# Designing an antibody Fv against a bacterial polymerase beta nucleotidyltransferase domain-containing protein

Target: MTHLDKEAIKKDVVRCLAGAKEIRRIVVFGSFLTADAPNDIDVAVFQESKAPYLELAMKYRKMLRPVYRKIAVDVIPVRPEPEQTSFLGEIEAGEVVYER

Starting Fv, numbered sequentially along each chain: VH: EVKLDETGGGLVQPGRPMKLSCVASGFTFGAHPVNWVRQSPEKGLEWVAQIRDDFFNYETYYSDSVKGRFTISRDDSKSSVYLQMNNLRAEDMGIYYCTSRSNLVFYWGQGTLVTVSA VL: DVVMTQTPLSLPVSLGDQASISCRSSQSLLDGRGFNFLHWYLQKPGQSPKLLIYKTSYRASGVPDRFSGSGSGTDFTLKISRVEAEDLGVYFCSQSSYYNITFGGGTKLEIK

Backbone model:
């Protein structure tokens, strides 16, 4: 298996999402950070849009097309509103690759 | 290296206030929620309060046992989180830890002891 | 609040024995993406808790493979296949599936 350049992939994620002005923070989390040869990259996109979740998820997946030519991408839009049940624990332990 | 360092504990009389501080280094502290957790022989580990980061408008959450008496706050420019404890009671005694997470690692400070004595 | 019930409270063992610790939650810890945010810590005297297992079954960095976690929903188990002297101490389960984190009462693993 070819070694993946994790740093290059993280930079590509940020570059591809640069056009979405609603984005405040991008976090890479999950096994991508810990595995030597990860199968996918999990990307949480912290953003302030009022658009529905599915619409945002599809928008960001489309913007990330160059990345998923290299590795499978799972993208999760995150809103500023509190949540009672949350997978944010894993996201909160992730690597912040962009913040404004 | 991520480090969390709690200070401000000590001896306090019932009904009096005390303020704890937690200083973080080695990560983007402002992008993470921070919790206070206390430990006593009688009750074990007990969550006290949480403060979220700027993206979540610094939302705060409190356990029922401290609600109205304790206030959690943060100053991201100093990589610090605080716990203002008012009207302290005997049941508030214990070792207070601040905890946070980065990259799947849960970080705990070494704790600061709060003793409430009549 | 989610109540975490941990059994046994004390677990005397001989070195080399298998040990098993149970943790039960009053509410399901399974989230909408299929994760159970159930964690296991070991606390040695005079130290703060140290993470052993996160998200039910993932070992933290540096944790030996004799530690394993399993379970889902409300019932979770920590197993130690061959207890060593360095494993002695108090084990806690904890949930972070909800913002108000809660902990089990602890299990003291000690030499009988």
């Amino acid at each position: 298996m070819t070694h993946l350049d994790k740093e290059a992939i993280k930079k590509d994620v940020v570059r591809c999402l640069a056009g979405a002005k609603e984005i405040r923070r991008i976090v890479v989390f999950g096994s991508f950070l810990t595995a030597d040869a990860p199968n996918d990259i999990d990307v949480a996109v912290f953003q302030e849009s009022k658009a529905p979740y599915l619409e945002l998820a599809m928008k960001y997946r489309k913007m990330l097309r160059p990345v998923y030519r290299k590795i499978a991408v799972d993208v999760i839009p995150v809103r500023p509103e509190p949540e009672q049940t949350s997978f944010l624990g894993e996201i909160e332990a992730g690597e912040v690759v962009y913040e404004r | 290296e991520v480090k969390l360092d709690e200070t401000g504990g000590g001896l306090v009389q019932p009904g009096r206030p005390m303020k704890l501080s937690c200083v973080a280094s080695g990560f983007t502290f402002g992008a993470h929620p921070v919790n206070w957790v206390r430990q006593s022989p009688e009750k074990g580990l007990e969550w006290v309060a949480q403060i979220r980061d700027d993206f979540f408008n610094y939302e705060t959450y409190y356990s029922d046992s401290v609600k109205g008496r304790f206030t959690i706050s943060r100053d991201d420019s100093k990589s610090s989180v605080y716990l203002q404890m008012n009207n302290l009671r005997a049941e508030d005694m214990g070792i207070y830890y601040c905890t946070s997470r980065s990259n799947l690692v849960f970080y705990w400070g070494q704790g600061t002891l709060v003793t409430v004595s009549a | 609040d989610v109540v975490m019930t941990q059994t046994p409270l004390s677990l005397p063992v001989s070195l080399g024995d298998q040990a098993s610790i149970s943790c039960r939650s009053s509410q399901s810890l399974l989230d909408g993406r299929g994760f159970n945010f159930l964690h296991w810590y070991l606390q040695k005297p005079g130290q703060s808790p140290k993470l052993l297992i996160y998200k039910t079954s993932y070992r933290a960095s540096g944790v030996p493979d004799r530690f394993s976690g399993s379970g889902s929903g409300t019932d979770f188990t920590l197993k130690i296949s061959r207890v060593e002297a360095e494993d002695l101490g108090v084990y806690f389960c904890s949930q972070s599936s909800y913002y108000n984190i809660t902990f089990g009462g602890g299990t003291k693993l000690e030499i009988k």

All structures and binding changes here are computed predictions, not laboratory measurements.

## The charged contacts

The first candidate is heavy-chain R52S, in CDR-H2, where the arginine forms a salt bridge with target Glu92. Taken alone, this variant is predicted to bind less tightly than the starting design. No reliable pose emerges, but serine is presumably too short, and lacks the charge, to replace that pairing.

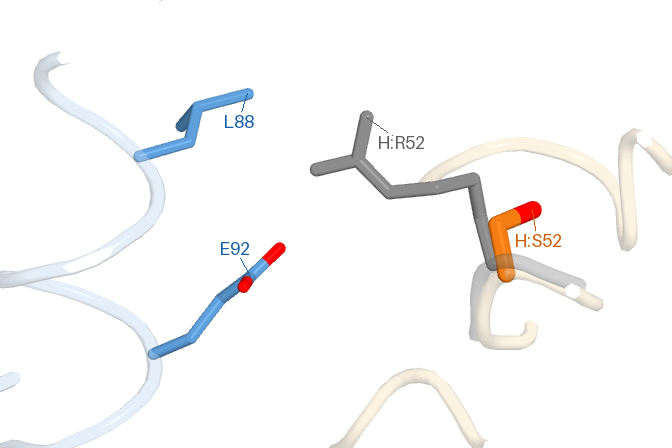
Heavy-chain R52S with target Leu88 and Glu92, showing the old side chain in gray, the new one in orange and the target in blue. The close-ups each come from a single predicted structure, whose polar contacts are dashed; the text goes by what most predictions agree on, which may be fewer bonds.

Light-chain R33V alters a CDR-L1 arginine that pairs with target Asp74 and lies against Phe87. As a variant of the starting design, it is a weaker predicted binder. Its placement is uncertain; valine probably gives up both reach and polar bonding.

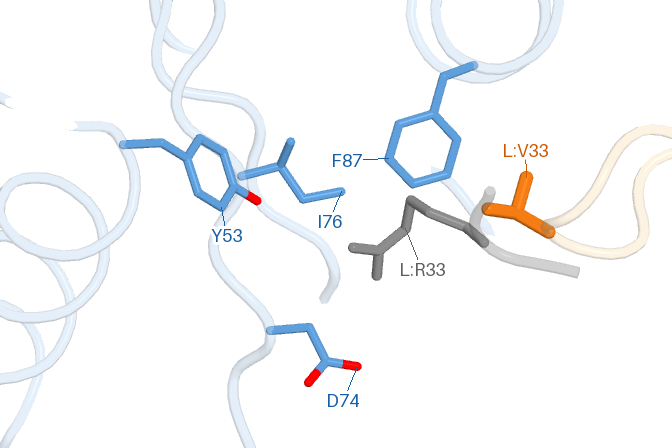
Light-chain R33V with target Tyr53, Asp74, Ile76 and Phe87.

Heavy-chain D53S replaces the salt-bridge partner of target Arg25. Carrying it, the binder is expected to be impaired. Again the pose is unresolved, though a hydroxyl is likely a poor substitute for a carboxylate opposite arginine. The starting design remains the current lead.

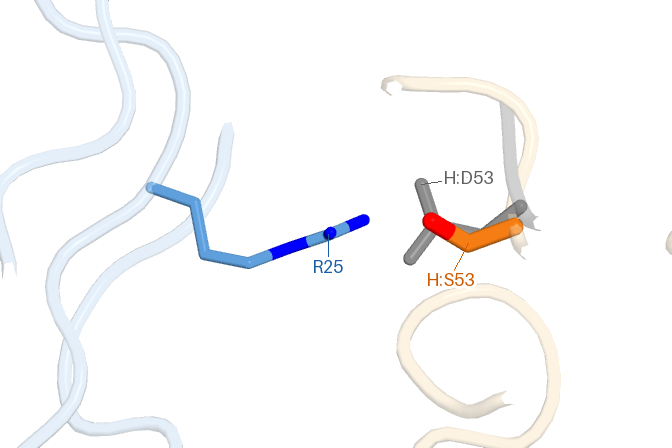
Heavy-chain D53S with target Arg25.

## The heavy chain along the target helix

In CDR-H3, heavy-chain Arg101 rests on target Ala93. If R101P is made, binding is predicted to be better, and this becomes the current lead. Proline keeps the same contact. The arginine had no salt bridge with the target to lose, and the ring may stiffen the loop usefully.

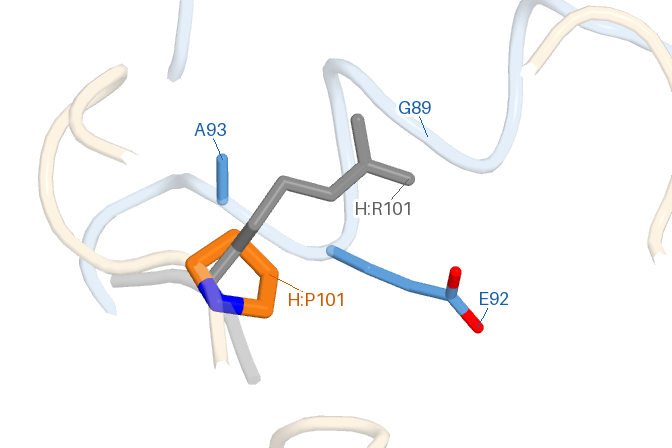
Heavy-chain R101P with target Gly89, Glu92 and Ala93.

Heavy-chain L104D changes a residue that hydrogen-bonds to target Ala93, backbone to backbone. It greatly weakens predicted binding and is dropped. There is no dependable pose to inspect, but a carboxylate may be unwelcome beside a helix already carrying Glu90 and Glu92.

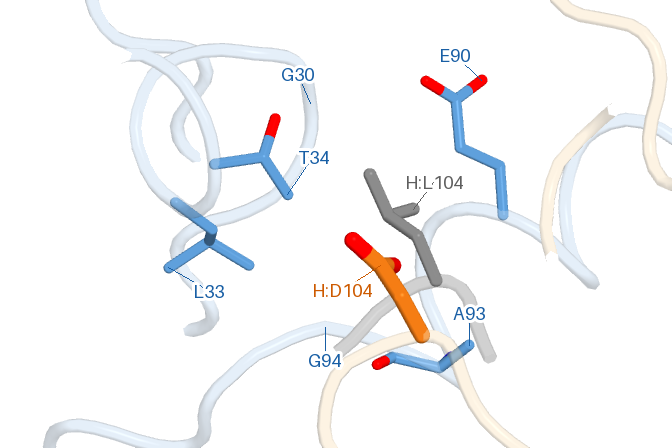
Heavy-chain L104D with nearby target residues, including Leu33, Glu90 and Ala93.

Next comes heavy-chain P33T in CDR-H1, where the proline sits against target Glu92. This variant is predicted to bind more tightly than the current lead, and takes its place. Threonine hydrogen-bonds to Glu92 through both backbone and side chain, which proline, lacking an amide hydrogen and a hydroxyl, cannot do. The pose shifts: heavy-chain His32 now meets Glu92, while heavy-chain Arg52 and light-chain Arg33 lose their salt bridges and heavy-chain Leu104 its backbone bond. The new bonds apparently outweigh those losses.

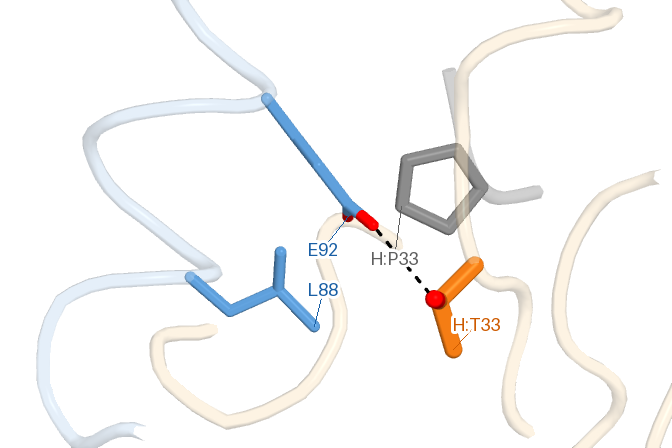
Heavy-chain P33T with target Leu88 and Glu92.

## The light chain around Ser86

Light-chain G32S and S97T arrive together, at positions with no consistent target contact in the current lead. The double variant is a stronger predicted binder, and both changes are kept. Ser32 still has no regular partner, Thr97 grazes target Gln84 and Ser86, and light-chain Asp31 gains a hydrogen bond to Ser86. The effect may be indirect, and neither change can be credited separately.

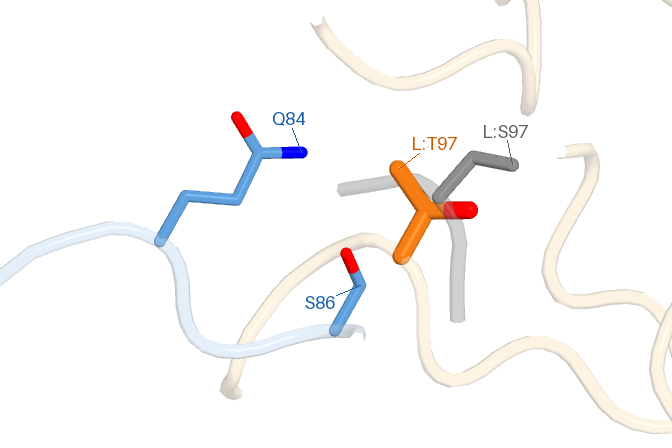
Light-chain S97T with target Gln84 and Ser86.

Light-chain D31F replaces the aspartate that bonds to target Ser86. With it, modelled binding is impaired, so the current lead stands. Phenylalanine merely leans on Ser86, and although CDR-H3 picks up hydrogen bonds elsewhere, a wholly nonpolar ring seems ill suited to this polar spot.

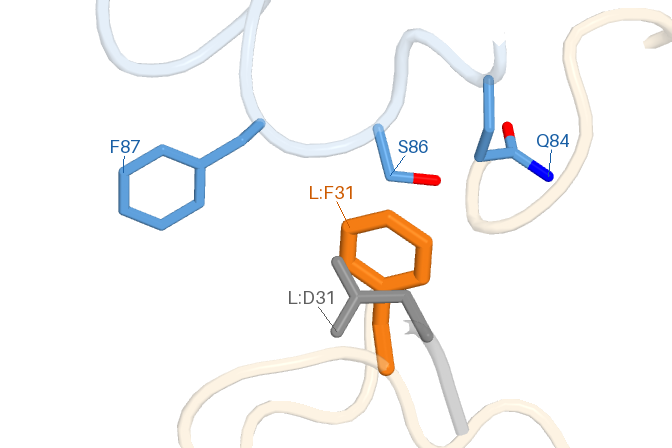
Light-chain D31F with target Gln84, Ser86 and Phe87.

## The heavy-chain loops and their light-chain neighbors

Heavy-chain F55W is combined with heavy-chain L104V. Phe55 nestles among target Arg24, Phe46, Gln47, Val78, Arg79 and Pro80, whereas Leu104 only brushes Ala93. If both changes are made, binding is expected to be much poorer, and they are discarded. No trustworthy pose results. Tryptophan may overfill the site, but valine could equally disturb CDR-H3.

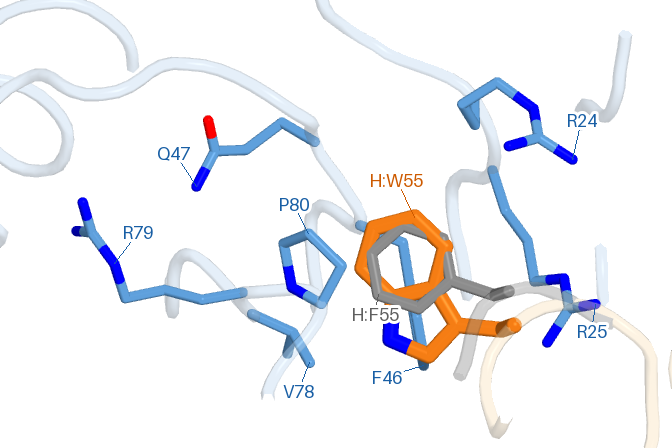
Heavy-chain F55W with target Arg24, Arg25, Phe46, Gln47 and Val78 to Pro80.

Heavy-chain T33P puts proline back where threonine hydrogen-bonds to target Glu92. It sharply weakens predicted binding, so threonine stays. The pose moves, proline only presses against Glu92, and light-chain Asp31 releases Ser86. Heavy-chain Leu104 regains its backbone bond to Ala93, evidently without compensating. This reversal supports the value of hydrogen-bond donors at heavy-chain position 33.

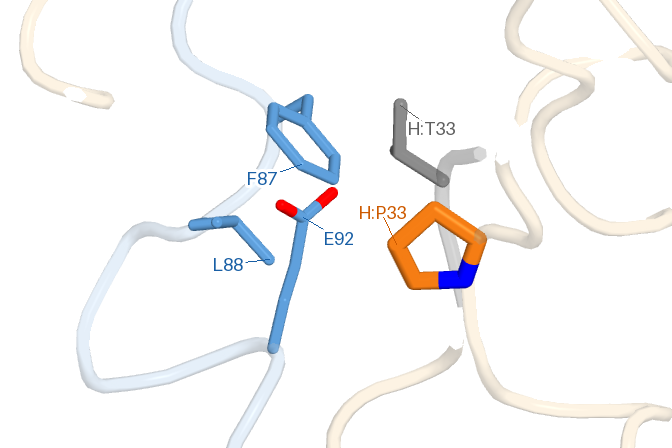
Heavy-chain T33P with target Phe87, Leu88 and Glu92.

The next candidate joins heavy-chain R52Q to light-chain F37Y. Arg52 now lies against target Thr85, and Phe37 against Ser86 and Phe87. This variant is expected to bind far less tightly than the current lead, which is retained. Gln52 only skims Pro82 and Leu88; Tyr37 hydrogen-bonds to Glu90 but leaves Phe87. Lost packing at either position could be responsible.

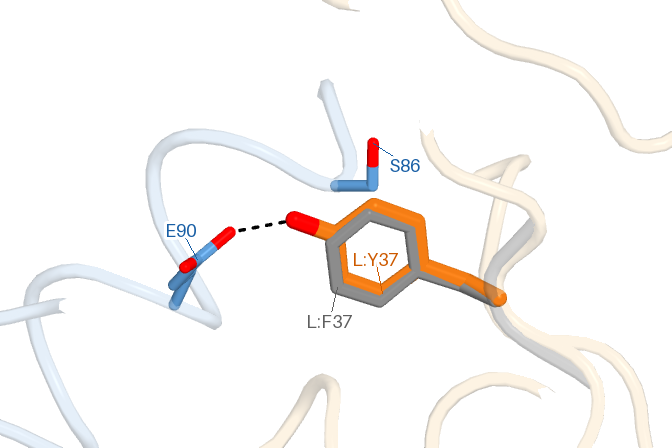
Light-chain F37Y with target Ser86 and Glu90, the old binder overlaid on the new pose.

Heavy-chain S102I comes with light-chain F37L. The serine lightly touches target Gly89, Glu90 and Ala93, while the phenylalanine covers Ser86 and Phe87. The pair gives a much weaker predicted binder and is set aside. Ile102 just reaches Ala93, Leu37 moves to Gly89 and Glu90, and heavy-chain Thr33 loses its backbone bond to Glu92. The helix seems to sit differently, through either change or both.

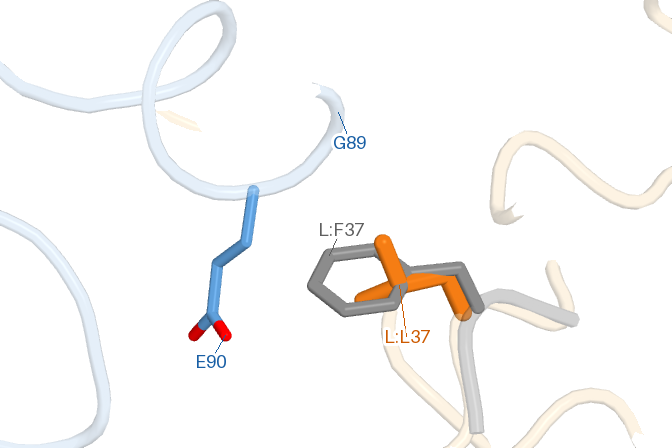
Light-chain F37L with target Gly89 and Glu90, the old binder overlaid on the new pose.

Heavy-chain S102V changes that same lightly engaged serine on its own. The binder is predicted to be impaired, and serine is retained. Valine only grazes target Ala93, and light-chain Asp31 and Phe37 both lose Ser86, although the heavy-chain Arg52 salt bridge to Glu92 returns. A branched, nonpolar side chain may nudge the helix out of place.

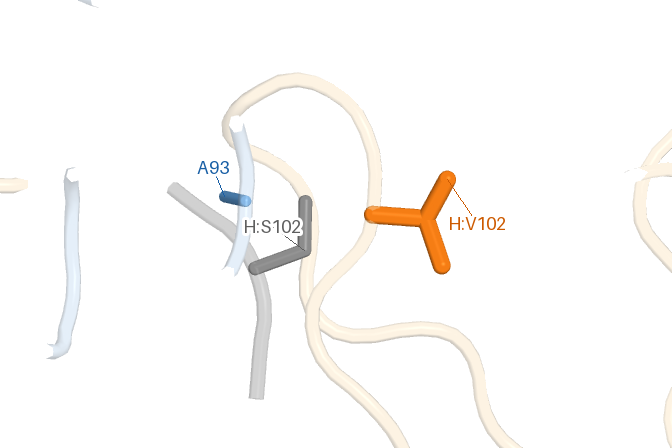
Heavy-chain S102V with target Ala93, the old binder overlaid on the new pose.

## Phe87 and the target strands

Light-chain D31H returns to the aspartate bonded to target Ser86. If this change is made, computed binding is better, and it enters the current lead. Histidine trades that bond for packing on Phe87. Light-chain Arg33 gains a hydrogen bond to Tyr53, and heavy-chain Leu104 and Phe106 settle on Gly89 and Ala93. Since phenylalanine fared worse here, a smaller, polar ring is probably what suits the position.

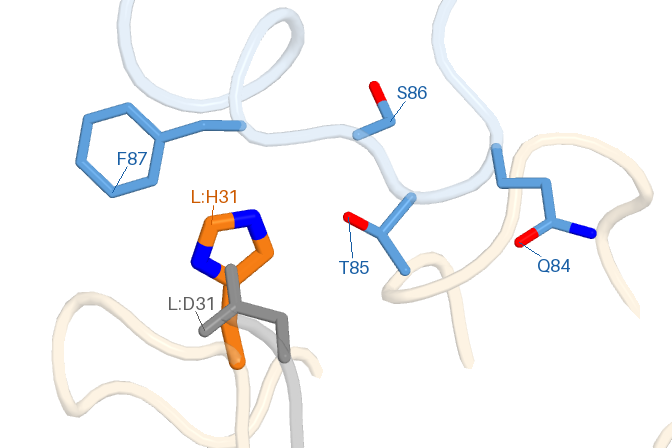
Light-chain D31H with target Gln84, Thr85, Ser86 and Phe87.

Heavy-chain A31L and S102I enlarge an alanine that contacts target Arg25 and a serine now at the edge of Glu92. Together they weaken predicted binding substantially and are not kept. Leu31 reaches Val96 and Glu99 instead, Ile102 skims Ala93, and heavy-chain His32 loses its hold on Glu92. The earlier valine result makes isoleucine a suspect, but leucine may contribute.

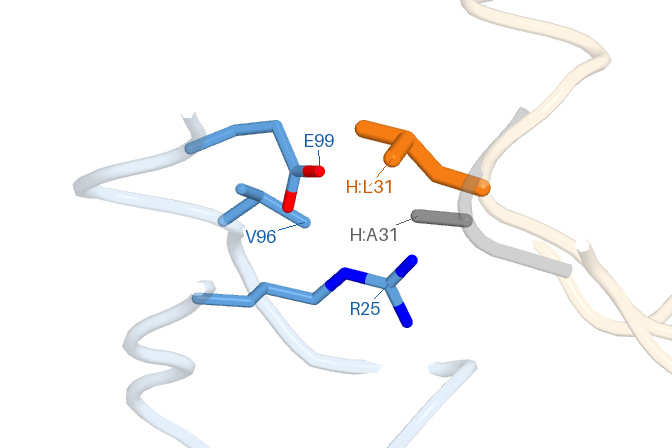
Heavy-chain A31L with target Arg25, Val96 and Glu99.

Light-chain F35N removes a ring that lies against target Phe87. Taken alone, this variant is predicted to bind much less tightly than the current lead, so phenylalanine stays. Asparagine hydrogen-bonds to Glu90, but light-chain Arg33 loses Tyr53 and heavy-chain contacts with the helix thin out. An exposed hydrogen bond is probably poor payment for aromatic packing.

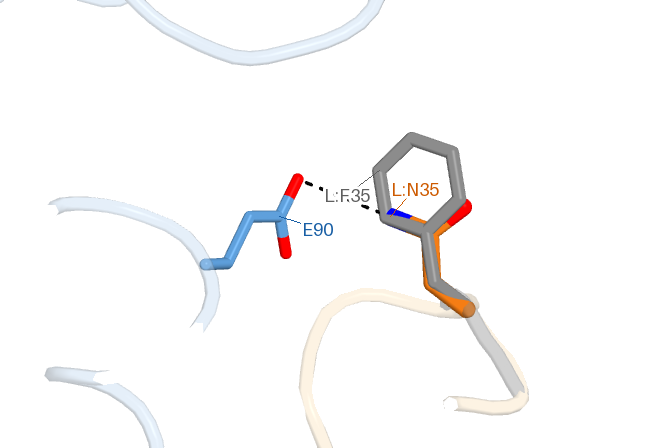
Light-chain F35N with target Glu90, the old binder overlaid on the new pose.

Heavy-chain G30A accompanies light-chain R33L. The glycine is marginally in contact with target Arg25; the arginine bonds to Tyr53 and stretches across Ile76 and Phe87. This is a far weaker predicted binder, and the current lead holds. Ala30 adds no contact, while Leu33 keeps only Phe87. As with valine, lost reach is a plausible cause, though alanine might also restrict CDR-H1.

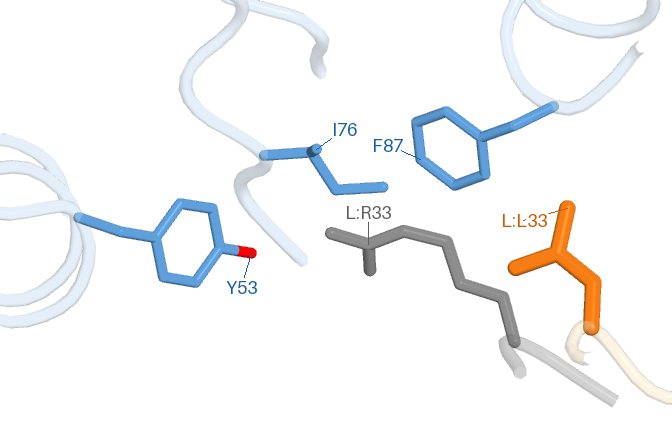
Light-chain R33L with target Tyr53, Ile76 and Phe87.

Heavy-chain F55Y and S102M alter the phenylalanine seated by target Phe46 and Val78 and the serine bordering Glu92. Carrying both, the binder is expected to be severely impaired, and neither is adopted. Yet Tyr55 keeps its packing and bonds to the backbone of Gln47 and Val78, while Met102 contacts Thr85 and Leu88 and makes a backbone bond to Glu92. Light-chain Arg33 loses Ile76, but the contacts hardly explain so large a drop.

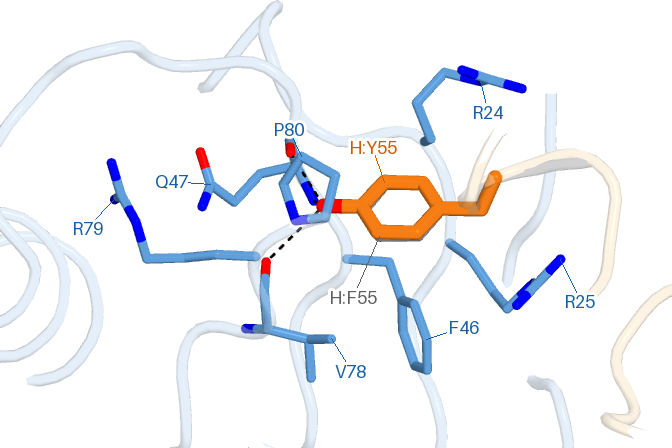
Heavy-chain F55Y with target Arg24, Arg25, Phe46, Gln47 and Val78 to Pro80.

## The whole interface

The best design carries heavy-chain P33T and R101P with light-chain D31H, G32S and S97T. It is predicted to bind far better than the starting Fv, with a confidently modelled interface.

Final sequence: VH: EVKLDETGGGLVQPGRPMKLSCVASGFTFGAHTVNWVRQSPEKGLEWVAQIRDDFFNYETYYSDSVKGRFTISRDDSKSSVYLQMNNLRAEDMGIYYCTSPSNLVFYWGQGTLVTVSA VL: DVVMTQTPLSLPVSLGDQASISCRSSQSLLHSRGFNFLHWYLQKPGQSPKLLIYKTSYRASGVPDRFSGSGSGTDFTLKISRVEAEDLGVYFCSQSTYYNITFGGGTKLEIK

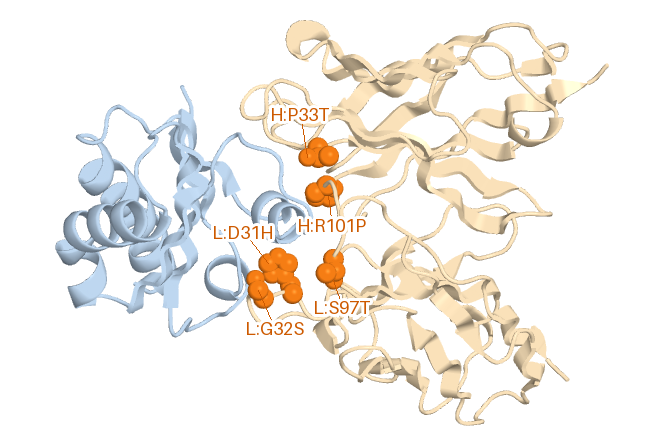
The final complex, with the target in pale blue, the binder in pale orange and side chains that differ from the start as orange spheres.

The predictions favor a grip on the target helix from Phe87 to Ala93. Glu92 wants hydrogen-bond donors, supplied by heavy-chain Thr33 and His32. Phe87 wants rings and long side chains around it: light-chain His31, Phe35, Phe37 and Arg33, the last also reaching Tyr53. In CDR-H3, proline at 101, a small serine at 102 and leucine at 104 are preferred.

CDR-H2 holds the neighboring strands. Heavy-chain Asp53 and Asp54 pair with target Arg25 and Arg24, while heavy-chain Phe55 and Phe56 cover Phe46, Val78 and Pro80, although neither Asp54 nor Phe56 is varied here.

The models argue against shortening heavy-chain Arg52 or light-chain Arg33, neutralizing heavy-chain Asp53, and placing proline at heavy-chain 33, nonpolar bulk at 102 or an acid at 104. Larger rings at heavy-chain 55 are doubtful, though they appear only in combinations. Both candidates that trade Phe87 packing for a hydrogen bond to Glu90 fare much worse, so that packing appears well worth keeping.